Interviewer: The target is the anti-anti-sigma regulatory factor from Oscillatoriales: MTSSQAIRQPIVFQPQAGLDEATLSTIEQAVAQCDRGTLFAIDMSQVEMIDSPGLFTLVSALRTAREHGSRLAIYHLKSPVRVIFEITQLDRLFEIFDTQEAAIAAIAPELSSSNTNSDLAAA

The starting nanobody, numbered sequentially, is: EVQLVESGGGLVQPGRSLTLSCAASGFNVSDALMGWYRQAPGKQRELVAAIFLGLLLYADSVKGRFTISRDNAKNSIYLQMNSLRPEDTALYYCAADISGQYPSYWGQGTQVTVSS

Backbone model:
């Protein structure tokens, strides 16, 4: 039973080719089912290029997560996609990381503490 | 305090045009991801258009018909809606995402009705 407690593990989406309406719908459904404060992440390792529909999907997903009190992280950007984020300056708006571990450490450090090293002095 | 106030909605015939306006206060629209969303009866709210710095994004259903724009001096964004269709009928919301702030900010909405 999930009352008001947030899901502690990040929810990761890994689009297989591009970011499309099906990807957006999947993200929206998952966000609606999770408690506030959940970390959502998009693993971009399979995305070779991004275009305007893909950017539209990312903007929609960001807004959806924020509306439900959640955070959205992006990681594993390939060089062509990273250049697009830099040119558009969306890298200033989205939380972008090299790895999932970096995203957790920055956004949800309690998940990092509980998952890897059990130094409970800080907890 | 962040506020967004939409205006410009109304009843129009198919094929006609409307311009929606969104006046912002409490932040600069030039620094934010601004967007127009719409919610038709029985449907979920969906992104119609967004503007961030020089980036413009549009839903496929409105490309070539709608244009989002920003006027920094008036701290406002606009949605020019041309060639309106009955399926564009919806409550239109202005929204803002400001870096480092949660949650997103929303206006109260302005109704657009396109009736044949």
């Amino acid at each position: 039973m999930t009352s008001s407690q947030a899901i502690r593990q990040p929810i990761v989406f890994q689009p297989q080719a591009g970011l499309d309406e099906a990807t957006l719908s999947t993200i929206e459904q998952a966000v609606a089912q999770c408690d506030r404060g959940t970390l959502f992440a998009i693993d971009m390792s399979q995305v070779e290029m991004i275009d305007s529909p893909g950017l539209f999907t990312l903007v929609s997903a960001l807004r959806t997560a924020r509306e439900h009190g959640s955070r959205l992280a992006i990681y594993h950007l390939k060089s062509p996609v990273r250049v697009i984020f830099e040119i558009t300056q969306l890298d200033r708006l989205f939380e972008i990381f090299d790895t999932q571990e970096a995203a957790i450490a920055a956004i949800a450090p309690e998940l990092s503490s509980s998952n890897t090293n059990s130094d409970l002095a800080a907890a | 305090e962040v506020q967004l106030v939409e205006s410009g909605g109304g009843l129009v015939q198919p094929g006609r045009s409307l311009t929606l306006s969104c006046a912002a206060s409490g932040f600069n629209v030039s620094d934010a991801l601004m967007g127009w969303y719409r919610q038709a009866p029985g449907k979920q709210r969906e992104l119609v258009a967004a503007i961030f710095l020089g980036l413009l994004l549009y839903a496929d259903s409105v490309k070539g018909r709608f244009t989002i724009s920003r006027d920094n001096a008036k701290n406002s964004i606009y949605l020019q809606m041309n060639s309106l269709r009955p399926e564009d009928t919806a409550l239109y919301y202005c929204a803002a995402d400001i870096s480092g702030q949660y949650p997103s900010y929303w206006g109260q909405g302005t109704q657009v009705t396109v009736s044949s």

All structures and changes in binding here are predictions, not measurements.

Help me understand how Leu33 to Tyr with Pro103 to Tyr affects recognition. The binder's Leu33, in CDR1, rests on target Val59 and Leu93; its Pro103, in CDR3, grazes target Arg66.

Designer: Predicted recognition suffers badly, so the starting nanobody remains the working design. Tyr33 adds target Leu90 and Tyr103 still grazes Arg66, but binder Phe52 and Tyr102 lose packing on target Leu93 and Arg66, respectively. The larger rings may displace their neighbours.

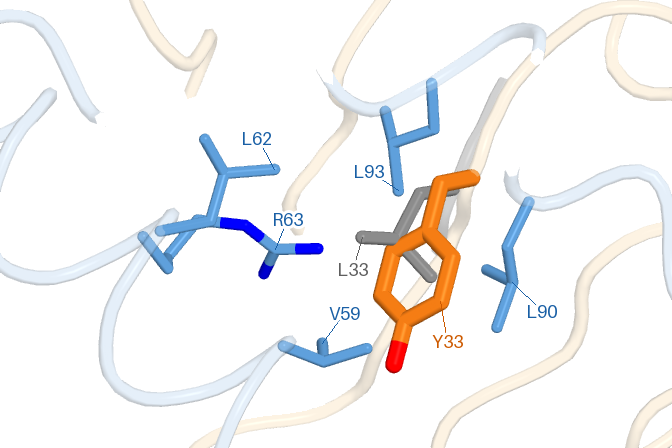
Leu33 to Tyr beside target Val59, Leu90 and Leu93, with the old side chain gray, the new orange and the target's residues blue. These views use one predicted model apiece and draw its polar contacts as dashes; the text goes by what most predictions agree on, which may be fewer bonds.

Interviewer: What would you expect from Gly35 to Lys with Asp97 to Ile? In CDR1, Gly35 has no lasting contact; in CDR3, Asp97 forms salt bridges with target Arg63 and Arg66.

Designer: Probably weaker binding. The modelled pose shifts, with Ile97 against target Thr88 and Lys35 just reaching it. Losing the acid may release the binder from the arginines.

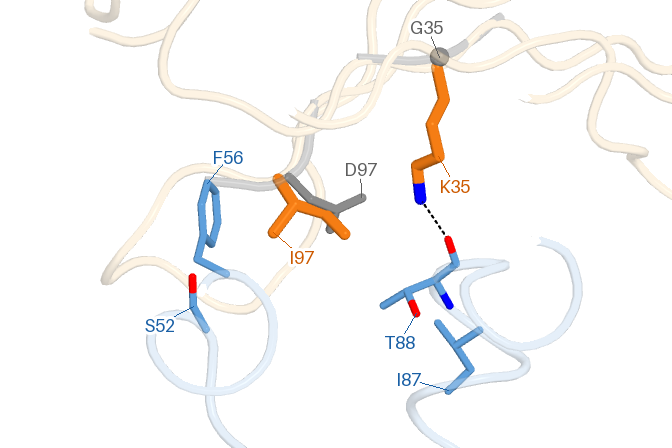
Asp97 to Ile and Gly35 to Lys near target Phe56 and Thr88, with the old binder laid onto the new pose.

Interviewer: Is binding gained or reduced with Leu55 to Ile and Leu57 to Ile, in CDR2? The first touches target Thr88 and Leu90, the second target Ser52, Leu55, Phe56 and Val59.

Designer: Greatly reduced, in the prediction, with no reliable pose. Isoleucine is similarly hydrophobic but branches nearer the backbone, so shape probably matters.

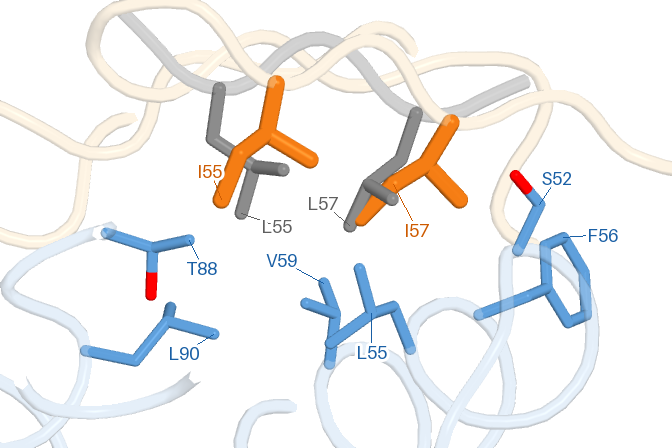
Leu55 to Ile and Leu57 to Ile near target Phe56, Val59 and Leu90.

Interviewer: Say we engineer Ala59 to Met, against target Phe56, and Asp97 to Glu, at the salt bridges. Gain, loss or no real change?

Designer: No real predicted change, so neither is kept. Met59 still meets Phe56, while Glu97 bridges only target Arg66. Retaining the charge may suffice here.

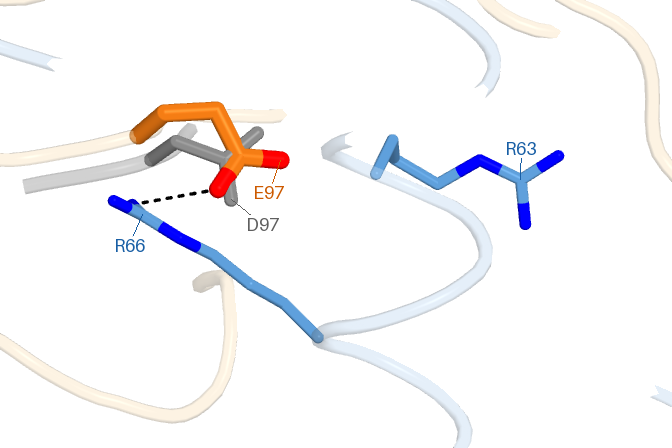
Asp97 to Glu beside target Arg63 and Arg66.

Interviewer: How do Ser99 to Val and Gln101 to Glu, in CDR3, affect recognition? Ser99 brushes target Arg92 and Leu93, and Gln101 brushes target Arg66.

Designer: Predicted recognition improves, and this mutant becomes the working design. Val99 settles against Arg92, while Glu101 still only skims Arg66. Either added packing or charge attraction could be responsible.

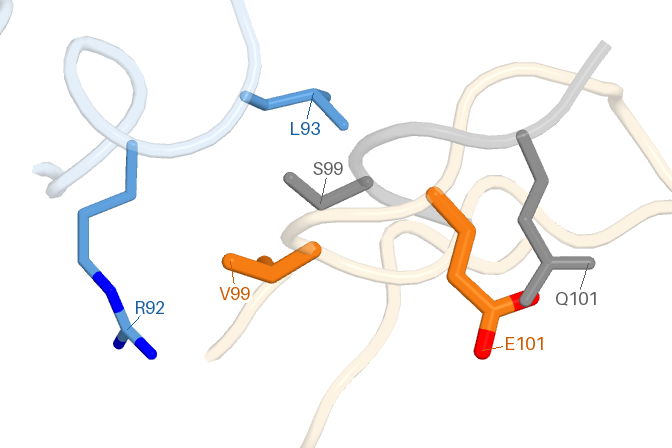
Ser99 to Val and Gln101 to Glu, with target Arg92 and Leu93.

Interviewer: What should Leu33 to Val with Ala96 to Asn do to binding? Besides its hydrophobic contacts, Leu33 has a backbone hydrogen bond to target Arg63, which Ala96 grazes.

Designer: Probably weaken it severely. No dependable pose is predicted. Valine may be too short for the patch, or asparagine may crowd the base of CDR3.

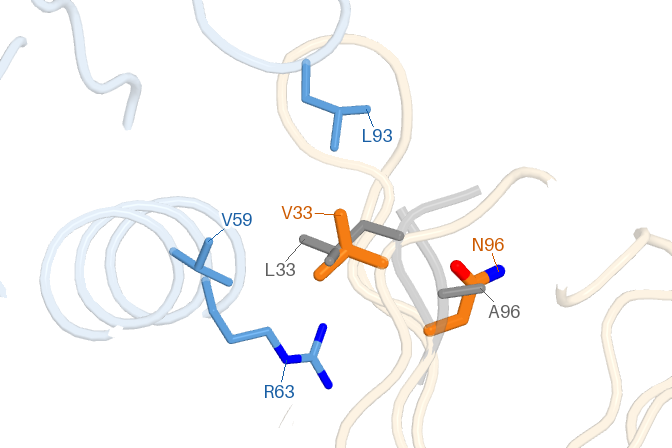
Leu33 to Val and Ala96 to Asn near target Val59, Arg63 and Leu93.

Interviewer: Is binding gained or reduced with Asp97 to His and Tyr102 to Asp? Asp97 holds its salt bridges; Tyr102 lies against target Arg71 and hydrogen-bonds with Arg66, Ser70 and Arg71.

Designer: Predicted binding is sharply reduced, and the placement becomes uncertain. Losing the salt bridges, the aromatic packing or both could explain it.

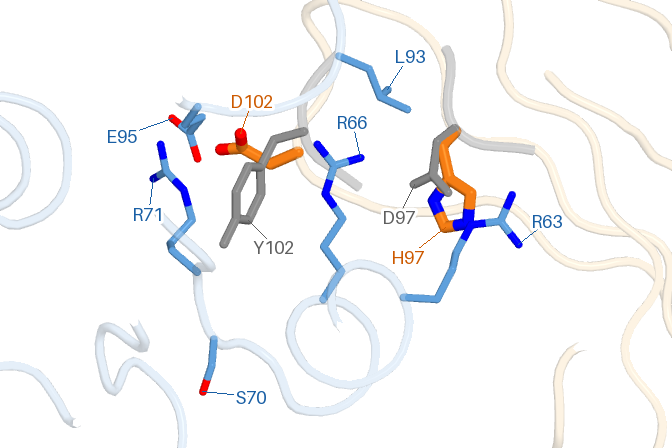
Asp97 to His and Tyr102 to Asp, overlaid on the earlier pose, near target Arg63, Arg66 and Arg71.

Interviewer: Say we change only the salt-bridging Asp97 to Trp. Gain, loss or neither?

Designer: A large predicted loss, with no convincing pose. Tryptophan is bulky and uncharged, so it presumably cannot replace a small acid between arginines.

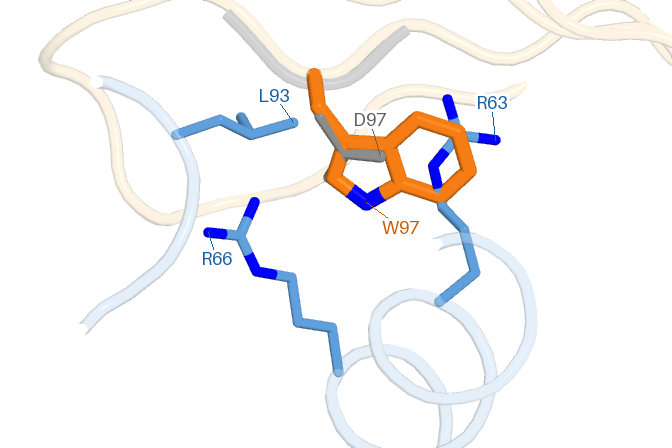
Asp97 to Trp, overlaid on the earlier pose, near target Arg63 and Arg66.

Interviewer: How does recognition respond to Leu33 to Asp with Met34 to Gln? Leu33 covers target Val59 and Leu93; Met34 scarcely reaches target Arg63.

Designer: It is predicted to suffer greatly, leaving the pose unclear. Burying a charge against hydrophobic residues is costly, and replacing the usually inward-facing Met34 might disturb the nanobody's core.

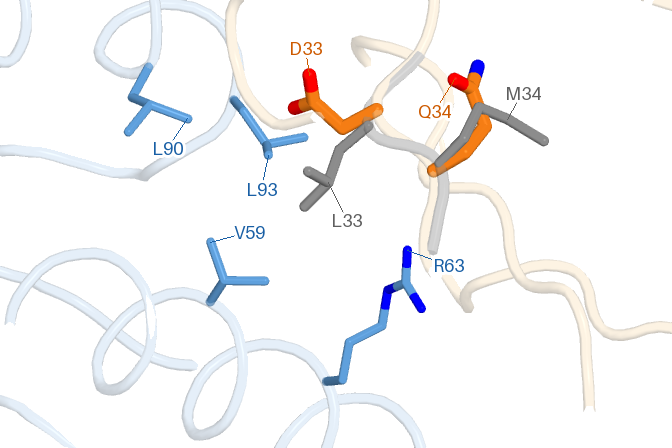
Leu33 to Asp and Met34 to Gln, overlaid on the earlier pose, near target Val59 and Leu93.

Interviewer: What would you expect from Val99 to Tyr, where valine leans on target Arg92?

Designer: I would expect much weaker binding. Tyr99 also rests against Arg92, so the contacts don't explain the drop.

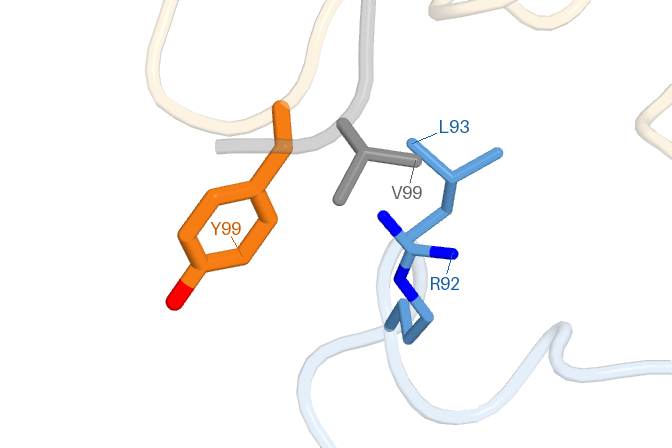
Val99 to Tyr beside target Arg92 and Leu93.

Interviewer: Is binding gained or reduced with Leu57 to Phe and Val99 to Ser? Leu57 sits on the target helix around Phe56, and Val99 on target Arg92.

Designer: Much reduced, by prediction. Phe57 loses target Ser52, and Ser99 trades packing for a hydrogen bond to Arg92's backbone, although binder Phe52 gains target Leu93. Poorer fit at either substitution could be responsible.

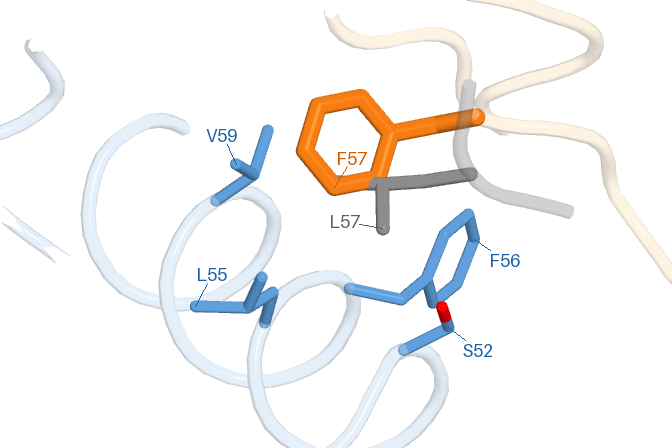
Leu57 to Phe beside target Ser52, Leu55, Phe56 and Val59.

Interviewer: Say we introduce Gly35 to Arg and Leu57 to Arg. Gly35 now grazes target Arg63, and Leu57 covers that same helix. Gain, loss or no change?

Designer: A heavy predicted loss, without a trustworthy pose. Arg35 may be crowded or repelled by Arg63, and Arg57 would bring charge onto a hydrophobic surface.

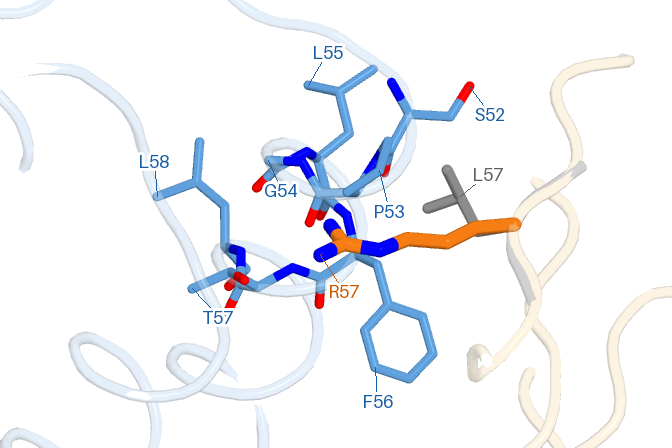
Leu57 to Arg, overlaid on the earlier pose, near target Ser52, Leu55 and Phe56.

Interviewer: What happens to recognition with Leu33 to Trp, over target Val59 and Leu93, plus Asp97 to Trp, at the salt bridges?

Designer: Computed recognition suffers greatly, and no clear pose emerges. Trp97 does this alone, so we learn only that Trp33 fails to rescue it.

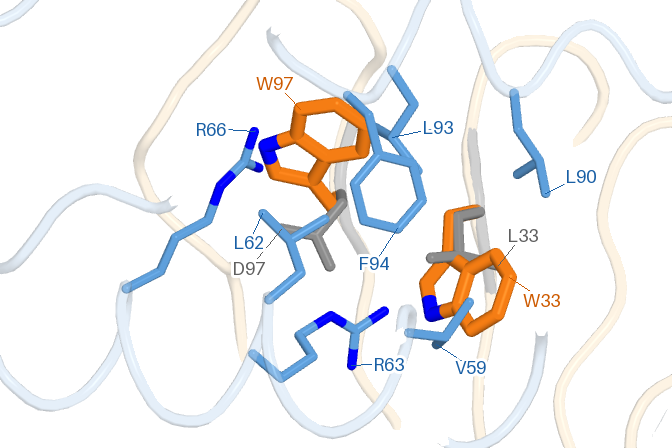
Leu33 to Trp and Asp97 to Trp, overlaid on the earlier pose, near target Val59, Arg63 and Arg66.

Interviewer: What should Asp97 to Glu with Tyr102 to Arg do? Asp97 pairs with target Arg63 and Arg66, and Tyr102 lies along target Arg71.

Designer: Probably weaken binding greatly; the predicted pose is unreliable. Glu97 is tolerated in an earlier mutant, so context seems to matter. Perhaps a less well-placed acid cannot offset added positive charge.

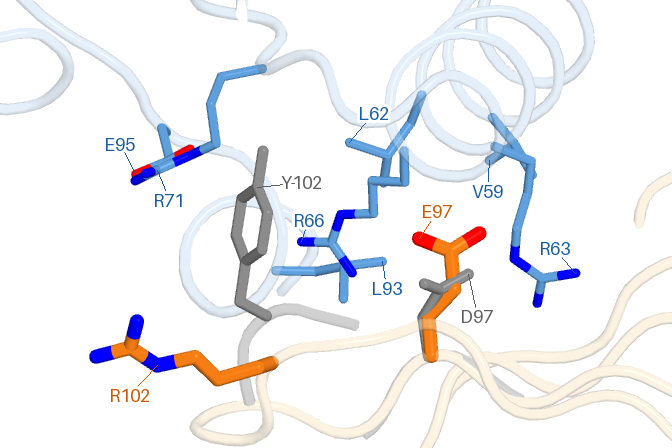
Asp97 to Glu and Tyr102 to Arg, overlaid on the earlier pose, near target Arg63, Arg66 and Arg71.

Interviewer: Is binding gained or reduced with Leu53 to Lys and Tyr102 to Arg? Leu53, in CDR2, touches target Gln89, while Tyr102 meets target Arg71.

Designer: Gained, in the prediction, and both join the working design. Lys53 keeps Gln89; Arg102 keeps the Arg71 packing and a backbone hydrogen bond to target Arg66. Both sit near like charges, target Arg92 and Arg71 respectively, so the contacts leave the gain unexplained.

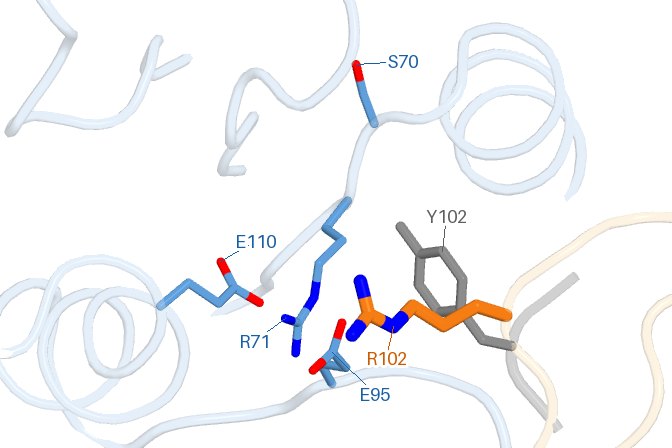
Tyr102 to Arg near target Arg71, Glu95 and Glu110.

Interviewer: Say we make Lys53 to Asn, beside target Gln89, and Leu57 to Gln, on the helix around target Phe56. Gain, loss or neither?

Designer: A large computed loss. Asn53 and binder Tyr37 gain hydrogen bonds to target Gln89 and Arg63, respectively, but Gln57 loses target Leu55 and Val59. Binder Leu47, Leu55 and Ala59 also shed contacts, suggesting that the hydrophobic cluster loosens.

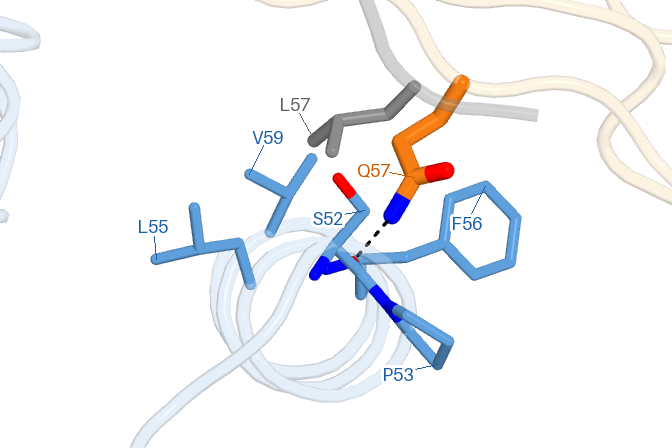
Leu57 to Gln beside target Ser52, Leu55, Phe56 and Val59.

Interviewer: How does reverting Arg102 to Tyr, against target Arg71, affect recognition?

Designer: Predicted recognition looks essentially the same, so Arg102 stays. Tyr102 also rests on Arg71 and hydrogen-bonds to target Gly69's backbone. This suggests the earlier gain owes more to Lys53.

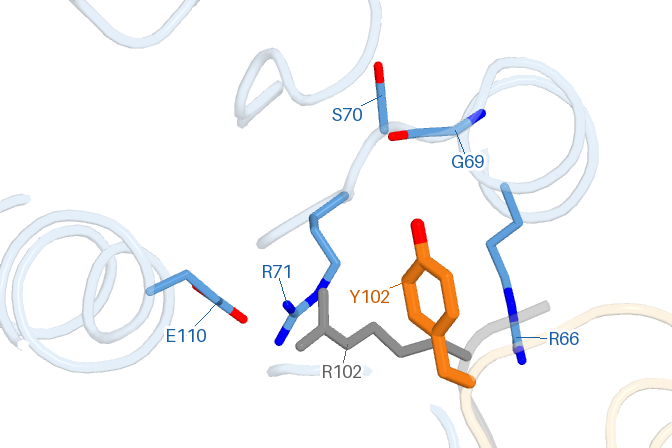
Arg102 to Tyr near target Gly69 and Arg71.

Interviewer: What would you expect from Pro103 to Arg? The proline now makes no persistent target contact.

Designer: Stronger predicted binding, and the substitution is kept. Arg103 only brushes target Arg66, which doesn't explain the gain; removing proline might let CDR3 settle differently.

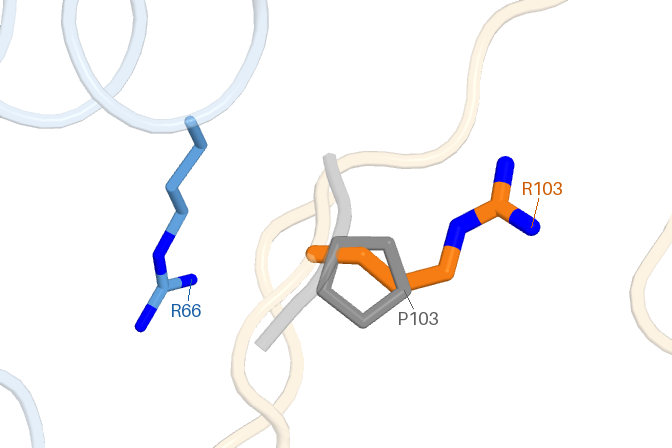
Pro103 to Arg beside target Arg66.

Interviewer: Which design comes out best?

Designer: This one, carrying Lys53, Val99, Glu101, Arg102 and Arg103, and predicted to bind far better than the start: EVQLVESGGGLVQPGRSLTLSCAASGFNVSDALMGWYRQAPGKQRELVAAIFKGLLLYADSVKGRFTISRDNAKNSIYLQMNSLRPEDTALYYCAADIVGERRSYWGQGTQVTVSS

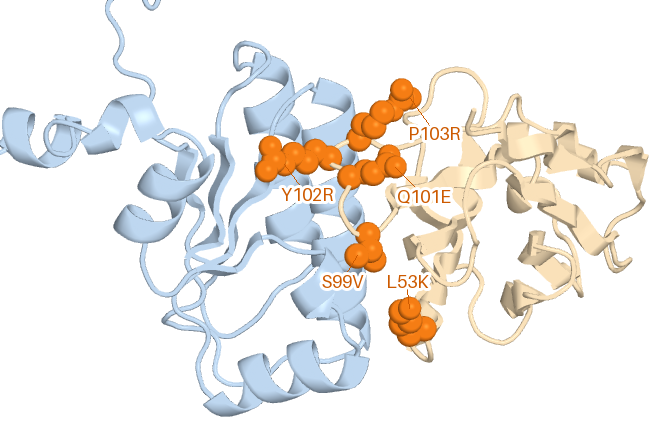
The final complex, with the target pale blue, the binder pale orange and side chains differing from the start as orange spheres.

Interviewer: What does this target want from a binder?

Designer: The predictions favor hydrophobic cover for target Phe56, Val59, Leu90 and Leu93, supplied by binder Leu33, Leu47, Phe52, Leu55 and Leu57. Every mutant replacing Leu33 or Leu57 fares much worse, though each carries another substitution too.

They also favor an acid at binder position 97, preferably aspartate, facing target Arg63 and Arg66, with binder Tyr37, Ser104 and Trp106 around Arg63. On the binder, valine suits position 99, lysine 53 and arginine 103, while 102 accepts tyrosine or arginine. They argue against bulky rings at 97 or 99, long positive side chains at 35, and polar or reshaped replacements for the leucines at 33 and 57.